# Reading nanobody variants against ribonuclease VapC

The target, ribonuclease VapC: MPAIDTNVLVRYLIADDRKQFETAKQFIEEAITNEALFIPVSVSVELEWVLRSLYEVKKAMIITTFNRLLEAREIEFQEESAIEIALSLYADNNADFADCLHIASAQTQGRVPLVTLDRKASRIEGAKLLV

The starting nanobody, numbered sequentially along its chain: EVQLVESGGGVVQPGRSLRLSCAASGFTFGLSGMHWVRQAPGKGLEWIGNINLAGMTDYNPSLKSLVTISRDDSTNTLYLQMNSLRAEDTAIYYCAREGDYTSELGYWGKGTLVTVSS

Backbone model:
């Protein structure tokens, strides 16, 4: 089960470079057909940032993109439960995705509260503002 | 296997709007970018636009103000909204997956005919 780097996944999702898209597509489709594709949690964090910051993809569509990837049986996310919780927190709150994932990871490990200086993140259940 | 079924075509009057659908099956729709193309009688294929996996759309500059592409992953359906239809928009409309659009061996649907006439 191969893992995928952010730049390969971005070339496939965005498809803004024809040659690199075809290379990424061939790899992804072969991996999915033969076994499964693994997305490291650090790639998940970077993917959200790239979509938001470099491609100006809106929050709702970023969430939709992740949900499409999560629904594919042949795609396995590292910390999948935390990713799912983070997306739900992200949809319902004003905190950024990385903070939502930090909180979700703390929750799935039974290690709440997540202590933060970020006021927006601190409003989420499972987080606590450091004062 | 792979199936792309276009629908919603028909005869419409100039100036009206029409929404075409493309029902997809036999592949993971949510992991495929999608294109719309058309072929007018006696002409070559004309690219209309695409929607990628991040939901970003890009359009043929000559059609940009007249068309909108969207998708619904819960129903595996691609849409083409066309406004202010003109006689020159008479064509067979096809949907295609990213990659298949540019491949000689790519899969295409059968198309849906749109005729714009009074």
């Amino acid at each position: 089960m191969p893992a995928i780097d952010t730049n390969v996944l971005v070339r496939y999702l965005i498809a803004d470079d024809r040659k690199q898209f075809e290379t990424a597509k061939q790899f992804i489709e072969e991996a999915i057909t033969n076994e499964a594709l693994f997305i490291p949690v650090s790639v998940s964090v970077e993917l959200e940032w790239v979509l938001r910051s470099l491609y100006e993809v809106k929050k709702a569509m970023i969430i939709t993109t992740f949900n499409r990837l999560l629904e594919a049986r042949e795609i396995e996310f590292q910390e999948e439960s935390a990713i799912e919780i983070a997306l739900s927190l992200y949809a319902d709150n004003n905190a950024d995705f990385a903070d939502c994932l930090h909180i979700a990871s703390a929750q799935t490990q039974g290690r709440v509260p997540l202590v933060t200086l970020d006021r927006k993140a601190s409003r989420i259940e499972g987080a606590k503002l450091l004062v | 296997e792979v199936q792309l079924v276009e629908s919603g075509g028909g005869v419409v009057q100039p100036g009206r709007s029409l929404r075409l659908s493309c029902a997809a099956s036999g592949f993971t729709f949510g992991l495929s970018g999608m294109h719309w193309v058309r072929q007018a009688p006696g002409k070559g294929l004309e690219w209309i636009g695409n929607i990628n996996l991040a939901g970003m759309t890009d359009y043929n500059p000559s059609l940009k103000s007249l068309v909108t592409i969207s998708r619904d992953d819960s129903t595996n359906t691609l849409y083409l909204q066309m406004n202010s239809l003109r006689a020159e928009d008479t064509a067979i409309y096809y949907c295609a997956r990213e990659g298949d659009y540019t491949s000689e061996l790519g899969y295409w649907g059968k198309g849906t005919l749109v005729t714009v006439s009074s």

Nothing here is measured; every structure and outcome is a computed prediction.

## 1. L53N/G99S

Is L53N/G99S a good idea or a bad idea for binding?

Prediction: A bad idea; modelled binding drops, and the start remains the working design.

In the binder's CDR2, L53 rests against target Y12 and L13, while G99 in CDR3 only grazes the target. The variant cannot be placed reliably. Polar asparagine may suit that greasy patch poorly, but either mutation could be responsible.

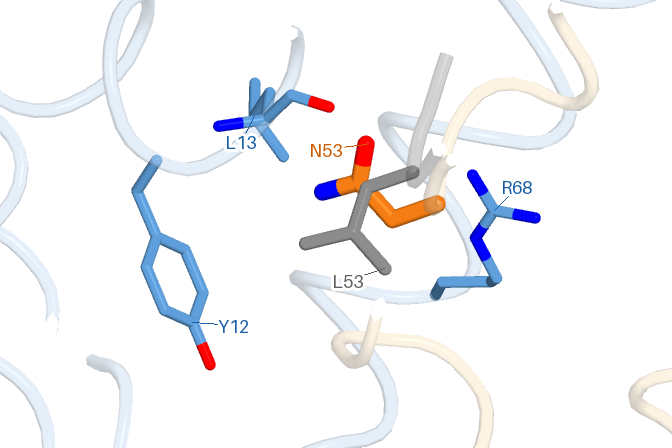
L53N laid onto the earlier pose, with the old side chain gray, the new one orange, and target Y12, L13 and R68 blue. Dashes in these pictures mark polar contacts in a single prediction; the text counts only contacts that most of the models share.

## 2. G33M/S103V

Does binding rise after G33M/S103V?

Prediction: Yes, computed binding rises sharply, and both mutations are carried forward.

Neither original residue holds a steady contact. Now M33 in CDR1 lies against target A15 and F21, and V103 in CDR3 meets target R18, F21 and E22. Covering the F21 ring with two nonpolar side chains plausibly explains the gain. CDR3 also adds backbone hydrogen bonds to target K25 and Q26.

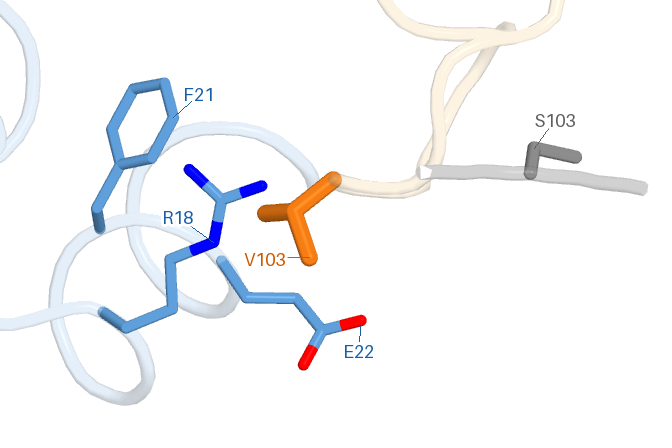
S103V beside target R18, F21 and E22, with the old binder laid onto the new pose.

## 3. A54I/E98R

Is A54I/E98R a poorer binder than the working design?

Prediction: Yes, it is expected to be far poorer.

Binder A54 lightly touches a cluster including target L13, I14 and T65, and binder E98 leans on target F21 and K25. No trustworthy pose emerges for the variant. Isoleucine might crowd the cluster, or arginine might be repelled by K25.

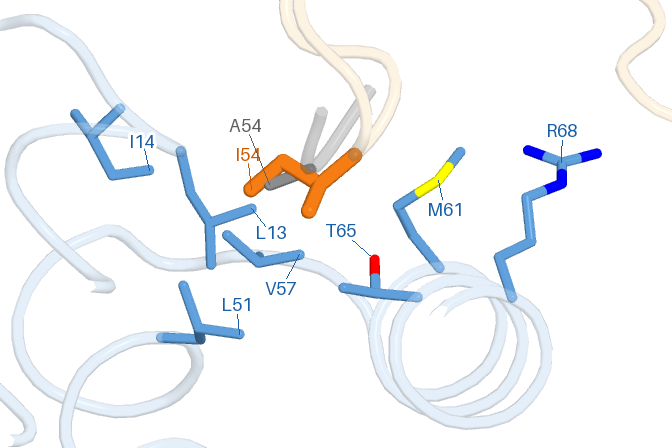
A54I among target L13, I14, V57, M61 and T65.

## 4. A54V/V103G

Where does A54V/V103G stand relative to the working design?

Prediction: Behind it in modelled binding.

Binder V54 settles against target V57 and T65, which alanine only brushed. G103, however, gives up valine's hold on target R18, F21 and E22, and CDR3 loses backbone hydrogen bonds to that helix. Those losses probably outweigh any gain at 54.

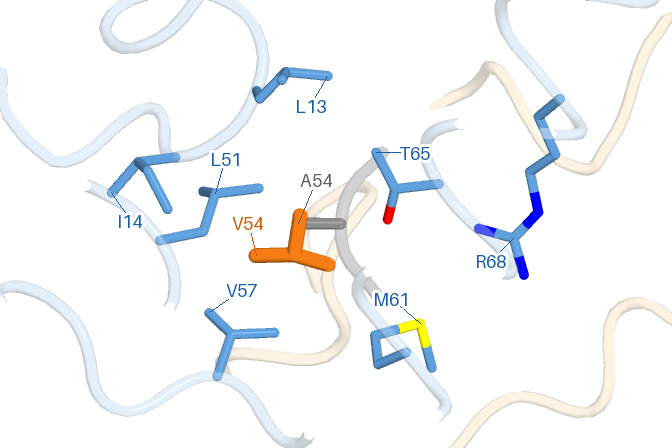
A54V near target L13, I14, V57 and T65.

## 5. E98M/D100L

What about E98M/D100L: good or bad for binding?

Prediction: Bad; computed binding drops steeply.

Binder E98 lies against target F21 and K25, while D100 hardly reaches target E29. The variant's placement is too uncertain for contacts to explain the result. Removing two acidic groups may cost CDR3 its attraction to nearby basic residues.

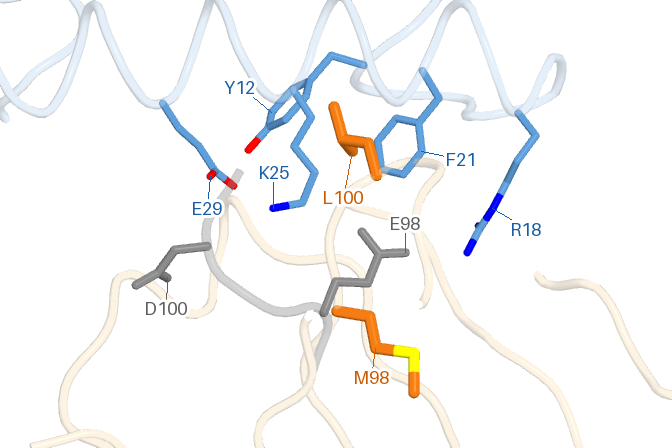
E98M/D100L laid onto the earlier pose, near target R18, F21, K25 and E29.

## 6. A54V/G55D/V103P

Does A54V/G55D/V103P raise binding?

Prediction: Yes, modelled binding rises greatly, and all three mutations join the working design.

Binder V54 nestles against target I14 and T65. Where glycine made only glancing contact, D55 meets target M61 and forms a salt bridge with R68. P103 keeps target F21 and E22 covered and makes a backbone hydrogen bond to R18. The new charge pair is an appealing explanation, though no variant isolates it.

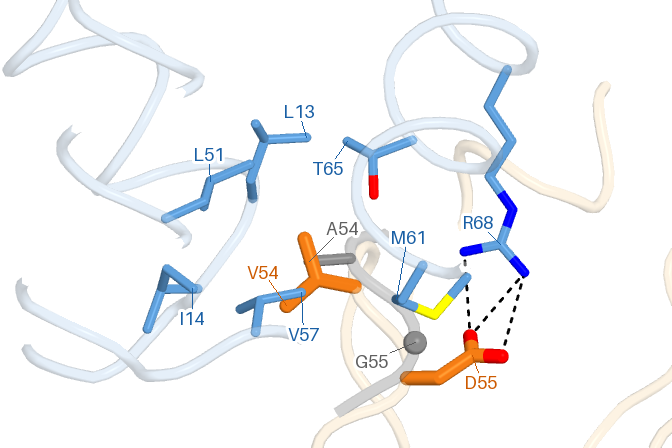
A54V/G55D beside target I14, M61, T65 and R68.

## 7. G30Q/E98L

Does G30Q/E98L bind more weakly than the working design?

Prediction: Yes, it is expected to bind much more weakly.

Binder Q30 gains contact with target R68. But E98, which by now forms a salt bridge with target R18 and touches F21, becomes a leucine with no lasting partner. Binder Y101 also loses its hydrogen bonds to target E29 and T33, so the damage seems to lie in CDR3.

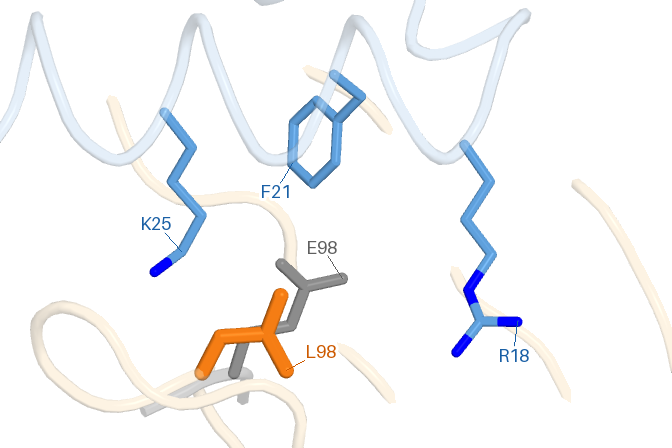
E98L with target R18, F21 and K25.

## 8. L53F/D100R/P103Y

Where would you place L53F/D100R/P103Y against the working design?

Prediction: Far behind in computed binding.

Binder F53 keeps leucine's contacts, and R100 stays at the fringe. Y103 trades proline's contacts for a backbone hydrogen bond to target E22, while Y101 comes away from target E29 and E30. This points toward a displaced CDR3, without clearing phenylalanine.

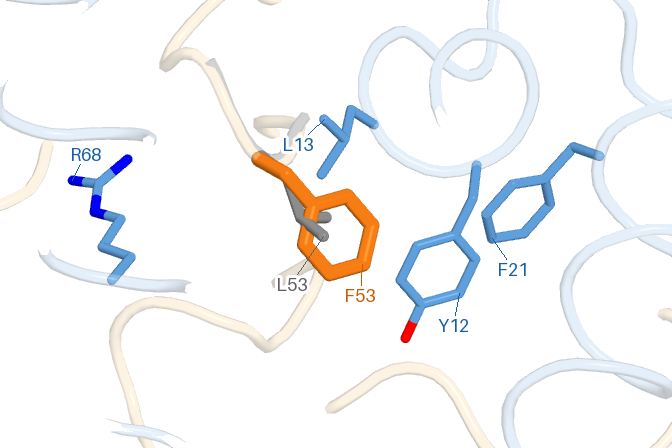
L53F beside target Y12, L13, F21 and R68.

## 9. G30E/G99Y

Is G30E/G99Y a good move for binding?

Prediction: No; modelled binding falls a long way.

Binder E30 reaches target R68 but sits near the like charge of target E71. Y99 presses on target K25 in place of glycine's backbone hydrogen bond, and CDR3 loses bonds to target R18 and T33. Repulsion and crowding may both contribute.

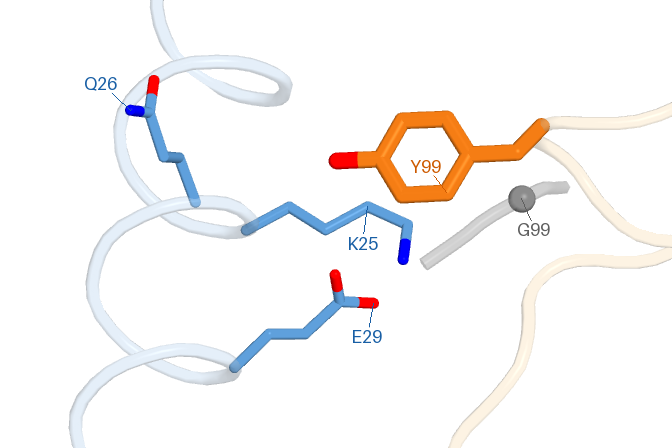
G99Y next to target K25, Q26 and E29.

## 10. M33I/P103T

Does binding improve with M33I/P103T?

Prediction: No, it is expected to fall.

Binder I33 still touches target F21 but misses A15, perhaps for lack of methionine's reach. T103 retains none of proline's steady contacts, and Y101 lets go of target E29 and E30.

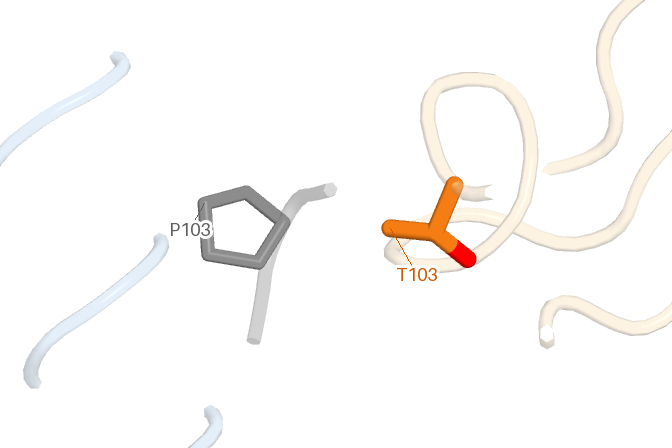
P103T, with the old binder laid onto the new pose and no target residue close enough to draw.

## 11. N52S/Y101S

Is N52S/Y101S a poorer binder than the working design?

Prediction: Yes, it is modelled as poorer.

Binder N52 lies against target I14 and hydrogen bonds to its backbone; serine bonds to the L13 backbone instead. S101 keeps the backbone bond to target E29 but loses tyrosine's packing against E29 and E30 and its bond to T33. Both serines seem too small to replace the lost surface.

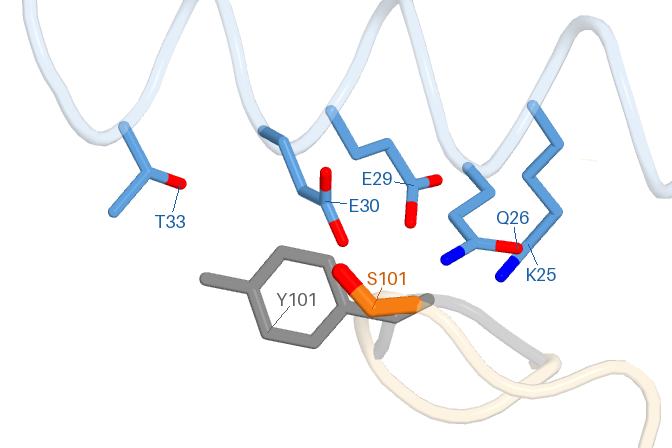
Y101S along target K25, Q26, E29, E30 and T33.

## 12. M33V/M56Q

How does M33V/M56Q compare with the working design?

Prediction: It trails far behind in computed binding.

Binder Q56 gains a hydrogen bond to the backbone of target Y55, a residue methionine only skimmed. V33, like isoleucine, keeps target F21 and loses A15, and CDR3 loses backbone bonds to target K25 and E29. M33 may therefore help seat CDR3 as well.

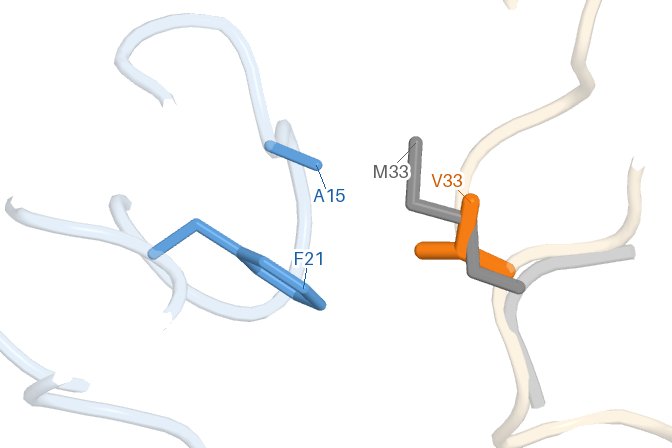
M33V facing target A15 and F21.

## 13. L31G/E98D

Take L31G/E98D: good idea or bad?

Prediction: Bad; expected binding drops heavily.

Binder G31 loses leucine's contact with target R68 and L69 and its backbone bond to Y12. D98 pairs with target R18 and K25 but lies near acidic E22, and binder D55 loses its bridge to R68. Keeping the charge at 98 is not enough to rescue this pair.

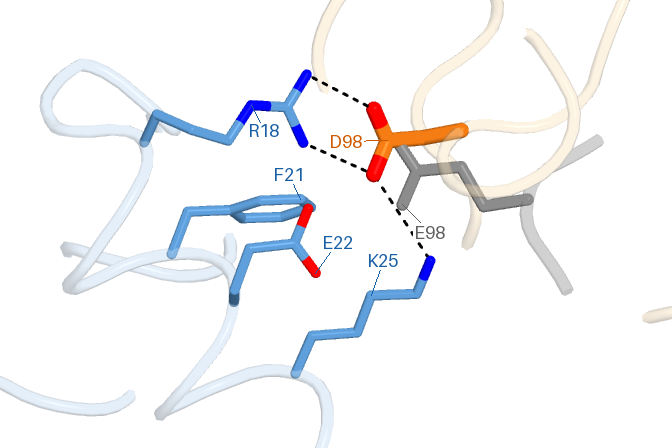
E98D among target R18, F21, E22 and K25.

## 14. N52I/T102Q/P103Y

Does binding rise after N52I/T102Q/P103Y?

Prediction: No, computed binding falls sharply.

Binder I52 still touches target I14, but its hydrocarbon side chain cannot make asparagine's hydrogen bond. Neighbouring L53 loses its backbone pairing with target L13. Neither Q102 nor Y103 finds a steady partner, so proline's contacts go unreplaced. Both loops appear loosened.

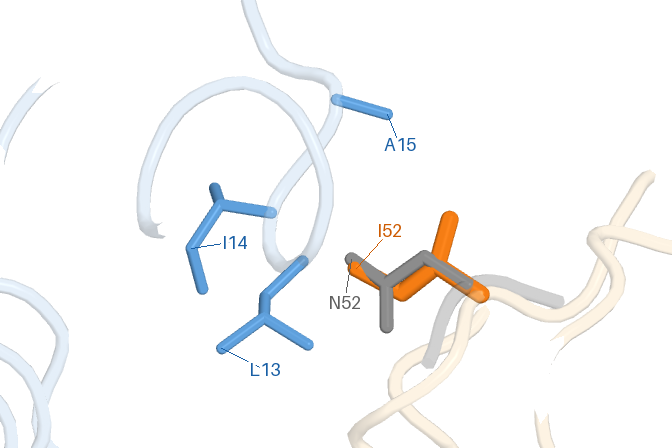
N52I beside target L13, I14 and A15.

## 15. M33G/Y101F/T102S

Is M33G/Y101F/T102S weaker than the working design?

Prediction: Yes, its modelled binding is far weaker.

None of the new residues holds the target. G33 abandons target A15 and F21, and F101 leaves E29, E30 and T33; binder T102 had little to lose. Tyrosine's hydroxyl may help anchor the loop, although removing methionine at the same time clouds that reading.

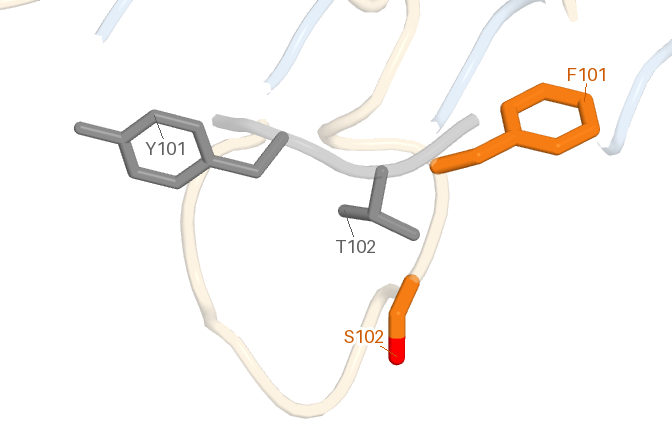
Y101F/T102S, with the old binder laid onto the new pose and no target residue near enough to show.

## 16. L53V/P103V

Where does L53V/P103V stand relative to the working design?

Prediction: Ahead in computed binding, and both mutations are kept.

Binder V53 gives up target Y12 but retains contact with L13 and the backbone bonds to L13 and R68. Valine returns at 103, against target R18, F21 and E22. Binder Y101 and T102 gain backbone bonds to target Q26 and K25, and E104 forms a salt bridge with R18. Removing proline's constraint may let CDR3 settle closer, though V53 could share the credit.

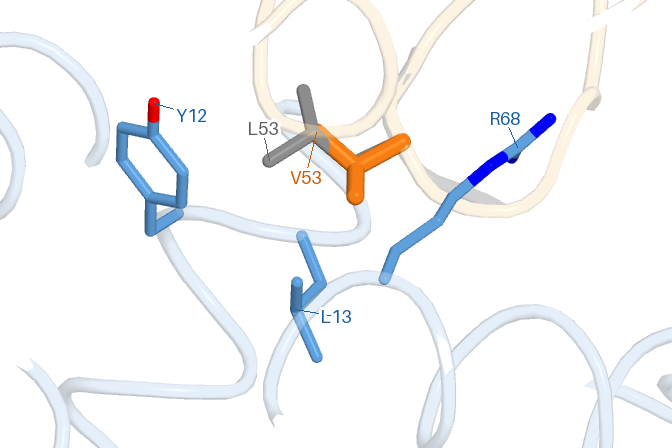
L53V beside target Y12, L13 and R68.

## What does VapC want from a binder?

The best design overall carries G33M/L53V/A54V/G55D/S103V. It has a confidently modelled interface and is predicted to bind far better than the start.

Its sequence: EVQLVESGGGVVQPGRSLRLSCAASGFTFGLSMMHWVRQAPGKGLEWIGNINVVDMTDYNPSLKSLVTISRDDSTNTLYLQMNSLRAEDTAIYYCAREGDYTVELGYWGKGTLVTVSS

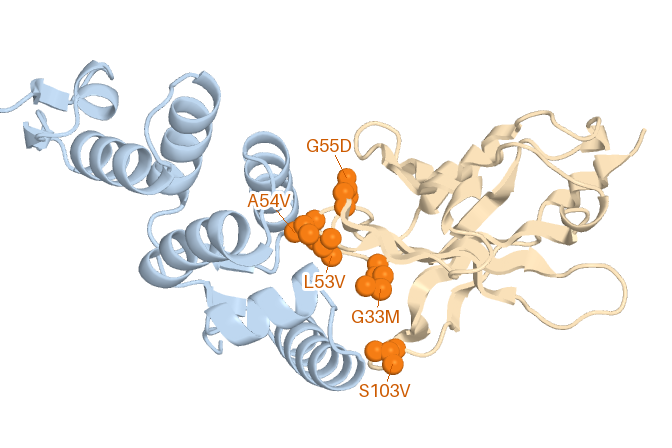
The final complex, with the target pale blue, the binder pale orange and side chains that differ from the start as orange spheres.

Because every variant combines mutations, preferences at single positions are inferences. Around target F21, the predictions favor nonpolar cover: a long methionine at binder position 33 and a compact valine or proline at 103. Farther along that helix they favor binder Y101, which both lies against the surface and hydrogen bonds to target T33, with glycine at 99 bonding to target K25.

In CDR2, they favor N52 for its bond to the target backbone, aliphatic residues of modest size at 53 and 54, and an acidic D55 opposite target R68. Nearby, binder L31 covers target R68 and L69.

The predictions argue against shortening M33, stripping down L31 or Y101, and putting glycine, a small polar residue or tyrosine at 103. They also favor keeping binder E98: although it is not among the final design's main contacts, every variant that replaces it is predicted to bind far worse.